The target is a lipocalin-like domain-containing protein from Sphingobacterium.

Target sequence: MIKKMMYAIVLFSLLTNCAKDKGTPIYDDPKDFQKILSTYIWQPIHVNEGSENQLVNYKPDDCEMDNSYLFLFQDESNEMWLDKGAKSCTAQEGMFELGIFKGKNTNGFTFNKEKATIKFSDSDPYSSYLVAFEGNRLIITSQNNNPTANYIPIKFYFKGVKK

Starting minibinder sequence: MEKMSEEDKKEFARLYDKFIEEAKENGDVSDELVEEINDFLDKQPFPNLLTRKFHAIALEVGNFEKFYERLQKEMEKRKKQ

Folding the sequences together gives this model.
Amino acid sequence: MIKKMMYAIVLFSLLTNCAKDKGTPIYDDPKDFQKILSTYIWQPIHVNEGSENQLVNYKPDDCEMDNSYLFLFQDESNEMWLDKGAKSCTAQEGMFELGIFKGKNTNGFTFNKEKATIKFSDSDPYSSYLVAFEGNRLIITSQNNNPTANYIPIKFYFKGVKK
Amino acid sequence: MEKMSEEDKKEFARLYDKFIEEAKENGDVSDELVEEINDFLDKQPFPNLLTRKFHAIALEVGNFEKFYERLQKEMEKRKKQ
């Protein structure tokens, strides 16, 4: 009886520690998502689009692969920053479109902690983005809030790099 | 993993330039351009990703609401075939 409780306590502590600070912990507590987003620099890996039967993986262009995304959480004005790196896409290049356009390097956003969603300030009115984690990867899923739309979600995959 | 072909990149660039030109000259895009964009999207393995790119163009030129409605309606019509 006591030994089983001690094992459970130790196991719980290990899981809690791994979830908060390490490269491959499970990030499933919404209370931690804001901290995790702000802790790492996020770099593109690929994009998925489609349903289970017709899922397509898009490889970002070279000018997108050296991009870095940073999430800054501030009391009045959250901002996502894009560092384009050494090779920048033109307006006509790159299909990895996540919330930054019109030649800018930043976009404001709100974050809903209960839904784990991002809404960008400069966006179409129907788009929002679900934040999730799979191991050490960030997955941002585009959503369409227009009830009449038959929208297929787009999943943007990122790897985290410590600052 | 899929990449855009050079031919598809050239077609996207043509449609981008035509969108900007028509919006600048006429304050809106033509029915012909909307149809060309839909034809292009129908050939793509990731049409929703490219649709987002066209939405960004429409936002840039102040034509988002008209373009969104026209594109969405045509996409829904084509799915019913």

Every structure and outcome here is a computed prediction, not a laboratory measurement.

## Step 1

Q: What happens when the binder takes L to Y at position 49 and R to S at position 52?

A: The variant ranks far worse than the start and cannot be placed reliably. Both positions lie in helix 3. Binder L49 originally nestles among target V47, Y58, M95 and F156, while binder R52 hydrogen-bonds to target Y129 and the E97 backbone. Tyrosine may be too bulky, and serine too short.

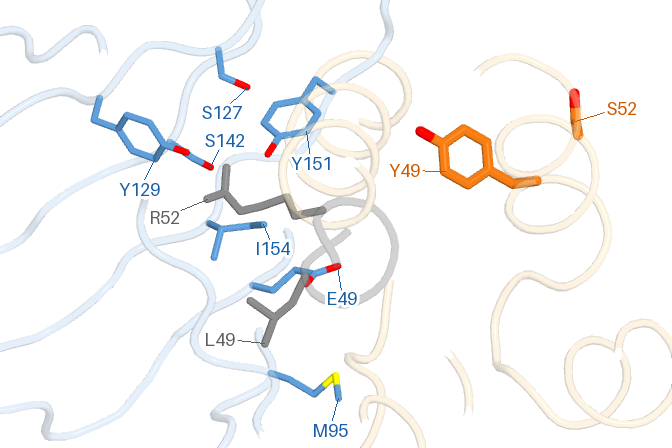
L to Y at 49 and R to S at 52, overlaid on the earlier pose near target E49, M95 and Y129, with old side chains gray, new ones orange and target residues blue. These views use one predicted model apiece and draw its polar contacts as dashes; the text goes by what most predictions agree on, which may be fewer bonds.

## Step 2

Q: What about E to K at position 2 and K to R at position 53?

A: Predicted affinity falls sharply, and the binding mode becomes uncertain. In the starting design, binder E2 pairs its backbone with target N57 and K59. Binder K53 forms a salt bridge with target E97 and hydrogen-bonds to the A91 and G94 backbone. Arginine keeps the charge, but its broader tip may fit that loop poorly.

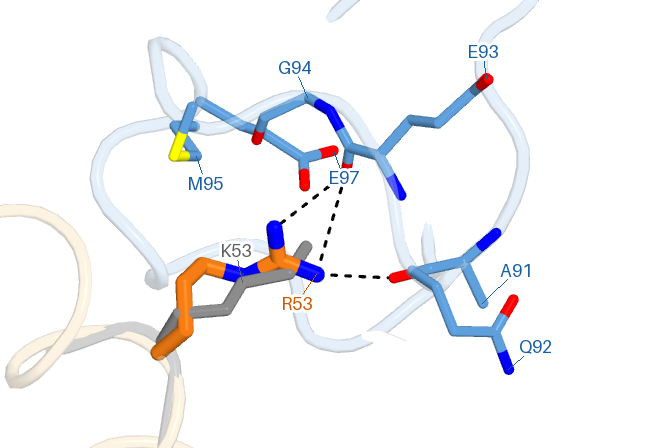
K to R at 53, beside target A91, G94, M95 and E97.

## Step 3

Q: How do E to V at position 2 and D to S at position 8 fare?

A: They outperform the start in silico, and both enter the running best. Binder V2, in the opening loop, keeps the backbone pairing and still lies against target V56, plausibly a better partner for valine than for glutamate. Position 8, in helix 1, has no lasting target contact either way. Neither substitution can be credited alone.

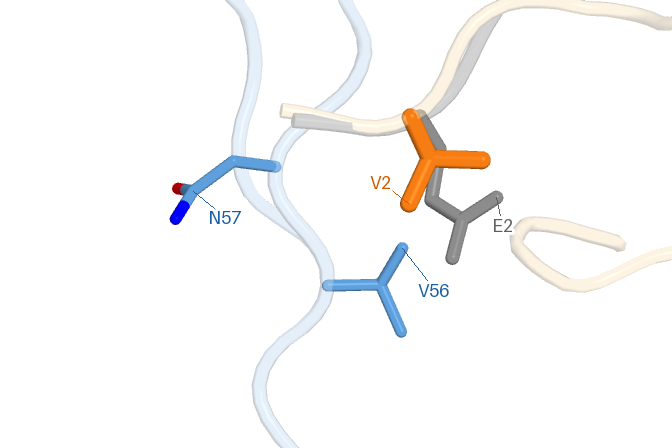
E to V at 2, beside target V56 and N57.

## Step 4

Q: What follows from V to L at position 61 and E to K at position 69?

A: The design ranks worse than the running best. These positions, in helices 3 and 4, make no consistent target contact before or after. Elsewhere, binder K53 and E65 gain hydrogen bonds to target A91 and Y126 respectively, so the contacts do not explain the decline.

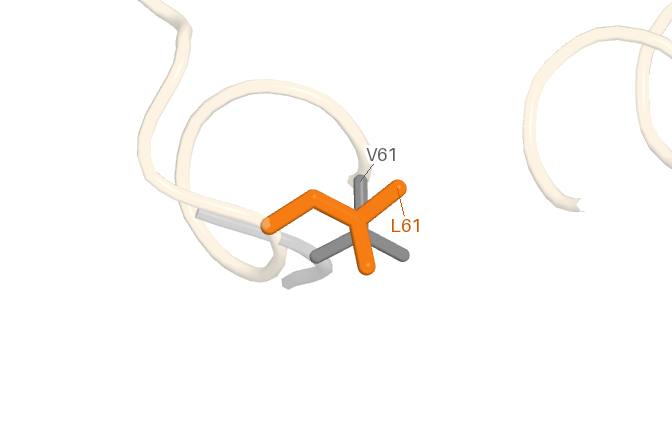
V to L at 61, with no target residue close enough to draw.

## Step 5

Q: What is the effect of Y to I at position 16 and L to N at position 49?

A: The calculation strongly disfavors them and finds no dependable complex. In the running best, binder Y16 in helix 1 rests against target A91 and Q92. Isoleucine changes that surface, while asparagine at 49 would bury a polar amide in a hydrophobic patch, probably at a cost.

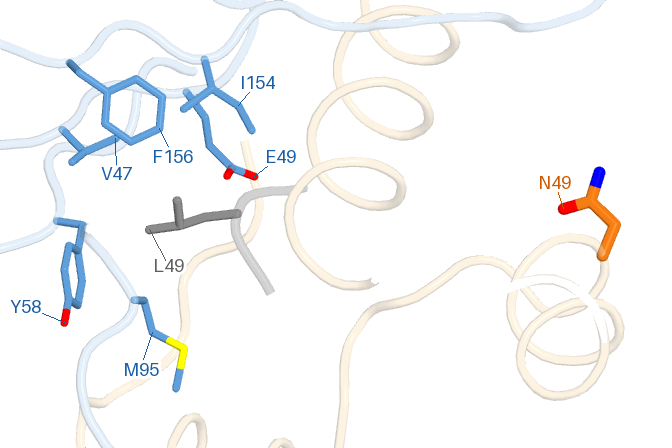
L to N at 49, overlaid on the earlier pose among target V47, Y58, M95 and F156.

## Step 6

Q: How about A to Q at position 56 and Y to W at position 68?

A: The pair underperforms badly in silico, leaving the docking unresolved. Binder A56 in helix 3 only grazes target F101, while binder Y68 in helix 4 leans on target Y126 and hydrogen-bonds to N144 and N146. Both replacements are larger, so crowding is possible.

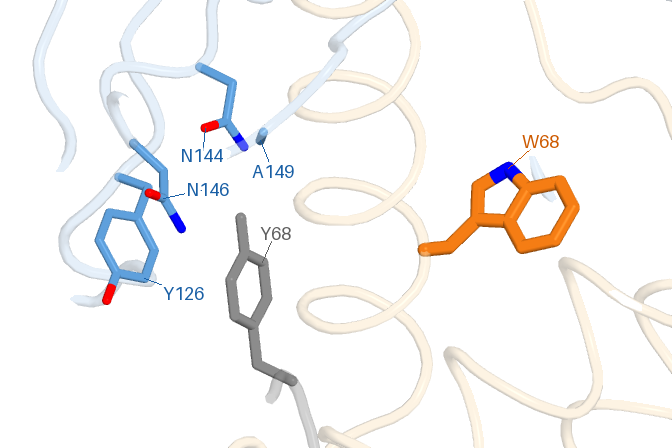
Y to W at 68, overlaid on the earlier pose near target Y126, N144 and N146.

## Step 7

Q: What comes of R to K at position 52 and E to D at position 60?

A: Predicted affinity falls steeply, with no trustworthy placement. Binder R52 combines its hydrogen bonds with packing against target I154 and F156, and binder E60 in the same helix meets target K102. Both charges survive, which suggests that reach or hydrogen-bond geometry matters too.

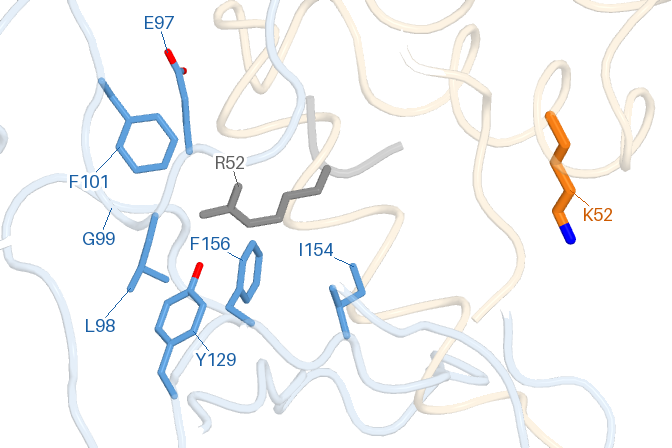
R to K at 52, overlaid on the earlier pose near target E97, Y129, I154 and F156.

## Step 8

Q: Where do Y to L at position 16 and L to S at position 49 rank?

A: They rank far worse, and the complex is poorly defined. Small, polar serine would probably leave the patch around target V47 and F156 unfilled. The ring facing target A91 and Q92 also disappears, so either substitution could be responsible.

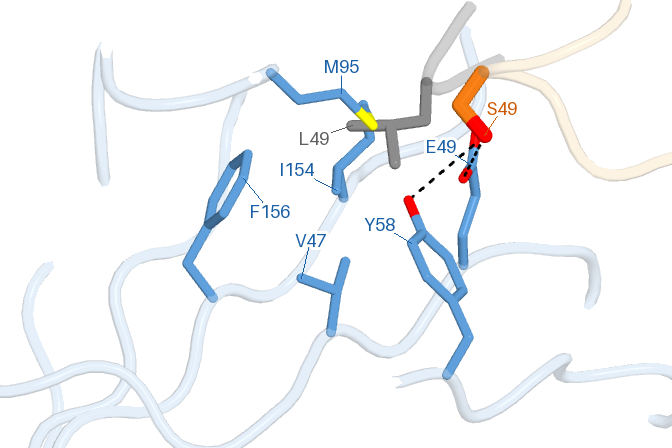
L to S at 49, among target V47, Y58, M95 and F156.

## Step 9

Q: What happens with Y to R at position 16 and L to E at position 59?

A: They are predicted to weaken binding greatly, and no clear arrangement emerges. Binder L59 in helix 3 sits against target F101 and S123. Glutamate there might be repelled by nearby target D122 and D124, while arginine at 16 trades a flat ring for a flexible, charged chain.

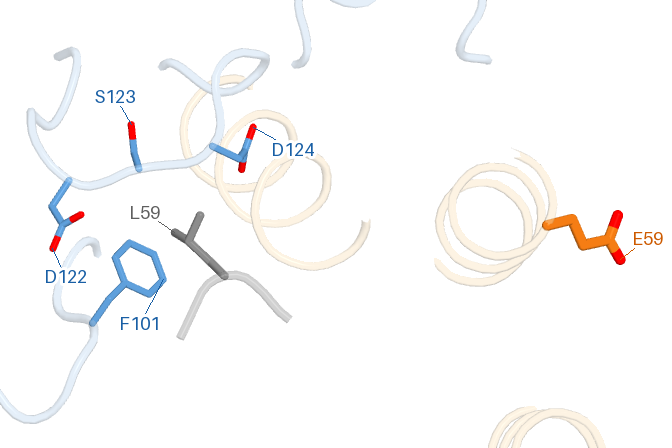
L to E at 59, overlaid on the earlier pose near target F101, D122, S123 and D124.

## Step 10

Q: How do F to R at position 46 and E to N at position 65 compare?

A: They are heavily disfavored by the calculation, which cannot settle the binder's position. Binder F46, in a loop, covers target E49 and Y58, whereas binder E65 in helix 4 has no regular partner. Lost aromatic packing seems the likelier cause.

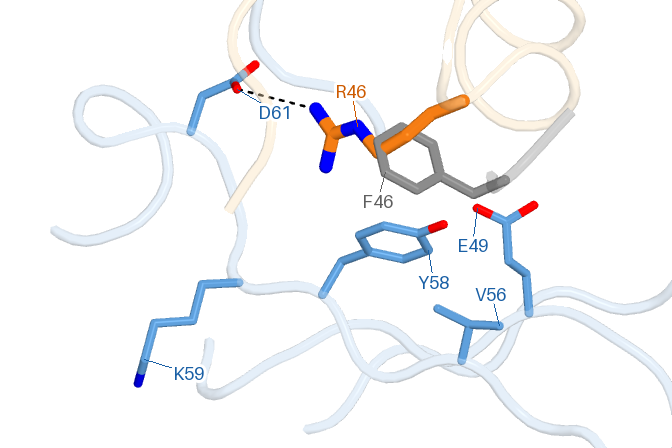
F to R at 46, beside target E49, V56 and Y58.

## Step 11

Q: What about F to I at position 64 and E to L at position 65?

A: The variant ranks far worse. Binder F64 in helix 4 lies across target D124, P125 and Y126, but neither new residue steadily engages the target. Binder Y68 also loses its hydrogen bond to target N146. Isoleucine may lack the ring's reach.

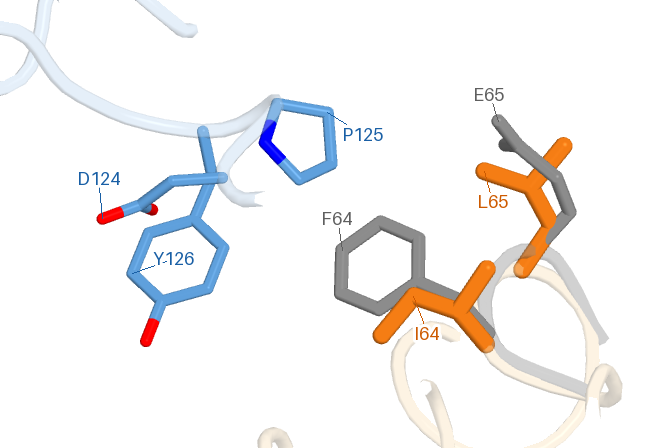
F to I at 64 and E to L at 65, near target D124, P125 and Y126.

## Step 12

Q: What results from V to K at position 2 and N to Y at position 48?

A: Predicted affinity falls. Backbone hydrogen bonds persist at both positions, but binder residue 2 loses contact with target V56, and binder residue 48, in helix 3, loses target I154. Binder F12 and Y68 also shed contacts, suggesting a wider shift in fit.

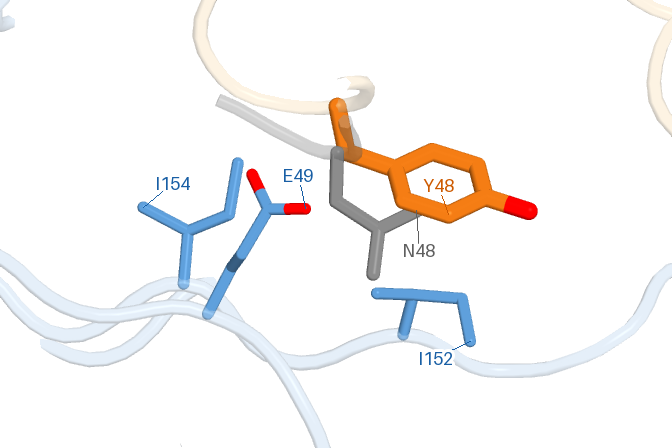
N to Y at 48, beside target E49, I152 and I154.

## Step 13

Q: How do P to K at position 45 and E to D at position 65 perform?

A: They underperform by a wide margin in silico, without a reliable bound structure. Binder P45 merely brushes target E49 and V56, and binder E65 has no stable contact, so contacts explain little. Proline may stiffen the loop leading into helix 3.

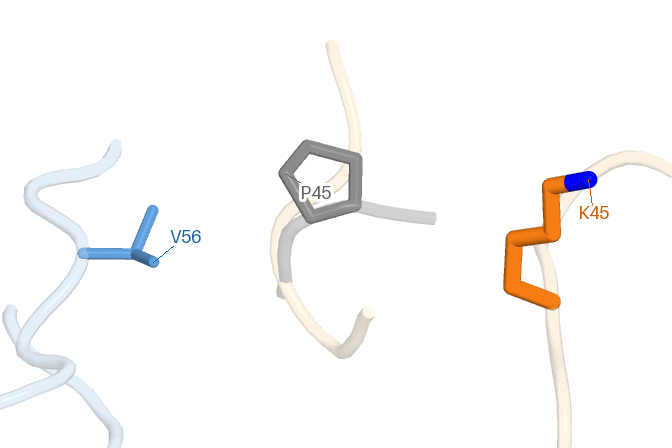
P to K at 45, overlaid on the earlier pose near target V56.

## Step 14

Q: What is the effect of K to L at position 9 and R to Y at position 52?

A: Binding is predicted to weaken severely, and the orientation is uncertain. Leucine cannot keep the salt bridge from binder K9 in helix 1 to target D61. A rigid tyrosine probably cannot reproduce arginine's bonds to target E97 and Y129.

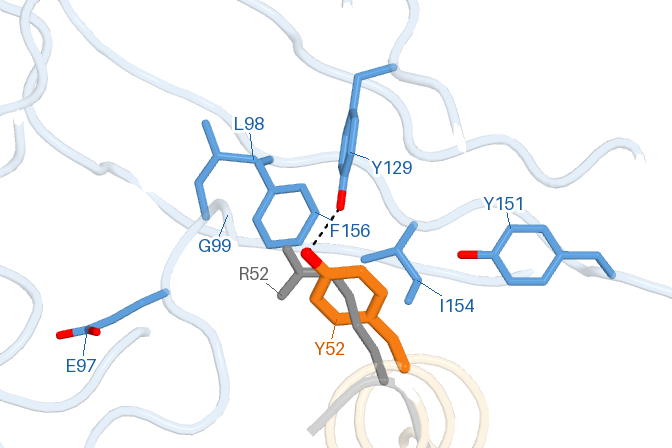
R to Y at 52, near target E97, Y129, I154 and F156.

## Step 15

Q: Where do F to L at position 64 and Y to F at position 68 land?

A: They rank worse. Neither new residue holds onto the target around Y126, and phenylalanine lacks the hydroxyl for bonding to target N144 and N146. Leucine at 64 loses contact as isoleucine does, consistent with a preference for a ring.

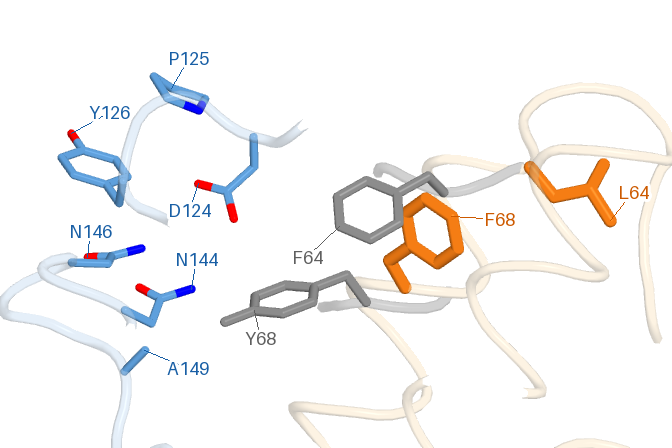
F to L at 64 and Y to F at 68, near target P125, Y126, N144 and N146.

## Step 16

Q: What comes of Y to F at position 16 and L to V at position 50?

A: Predicted affinity rises, and both substitutions join the running best. Binder F16 still rests on target A91 and Q92, so the hydroxyl appears dispensable. Binder V50 in helix 3 keeps the hydrophobic contact with target M95. These unchanged partners do not reveal which substitution helps, or why.

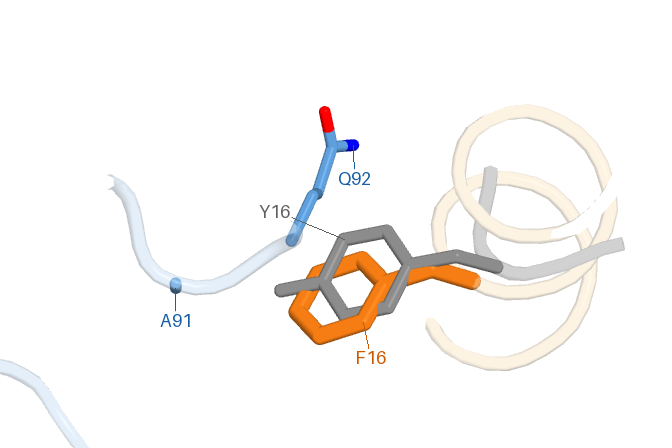
Y to F at 16, beside target A91 and Q92.

## Step 17

Q: What happens with F to I at position 19 and R to M at position 52?

A: The calculation strongly disfavors the pair and yields no convincing complex. Binder F19 in helix 1 has no persistent target contact, though it may support the fold. Methionine could pack against target I154 and F156 but cannot donate arginine's hydrogen bonds.

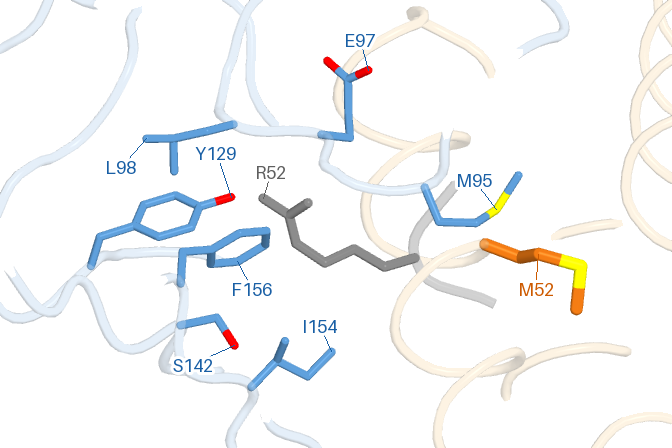
R to M at 52, overlaid on the earlier pose near target E97, Y129, I154 and F156.

## What the predictions favor

The overall best comes from step 16 and ranks far better than the start. It carries E to V at position 2, D to S at position 8, Y to F at position 16 and L to V at position 50.

Final sequence: MVKMSEESKKEFARLFDKFIEEAKENGDVSDELVEEINDFLDKQPFPNLVTRKFHAIALEVGNFEKFYERLQKEMEKRKKQ

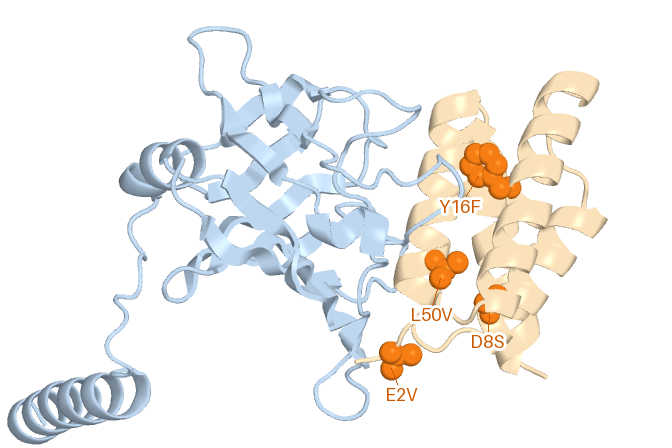
The final complex, with the target pale blue, the binder pale orange and side chains that differ from the start as orange spheres.

Because substitutions come in pairs, preferences at single positions are inferences. The predictions favor an interface centered on binder helix 3: leucine at 49 for the hydrophobic patch, valine at 50 against target M95, arginine at 52 for target Y129 and the E97 backbone, and lysine at 53 for that glutamate's charge.

Around this center, they favor binder valine at 2 beside target V56, lysine at 9 opposite target D61, asparagine at 48 beside target E49, and leucine at 59 against target S123. Phenylalanines at binder positions 16, 46 and 64 supply broad packing surfaces, and tyrosine at 68 adds hydrogen bonding.

The calculation disfavors designs that put polar or bulky residues at binder position 49, replace arginine 52 or proline 45, or remove these aromatic rings. Even swaps that preserve charge at 52 or 53 appear risky.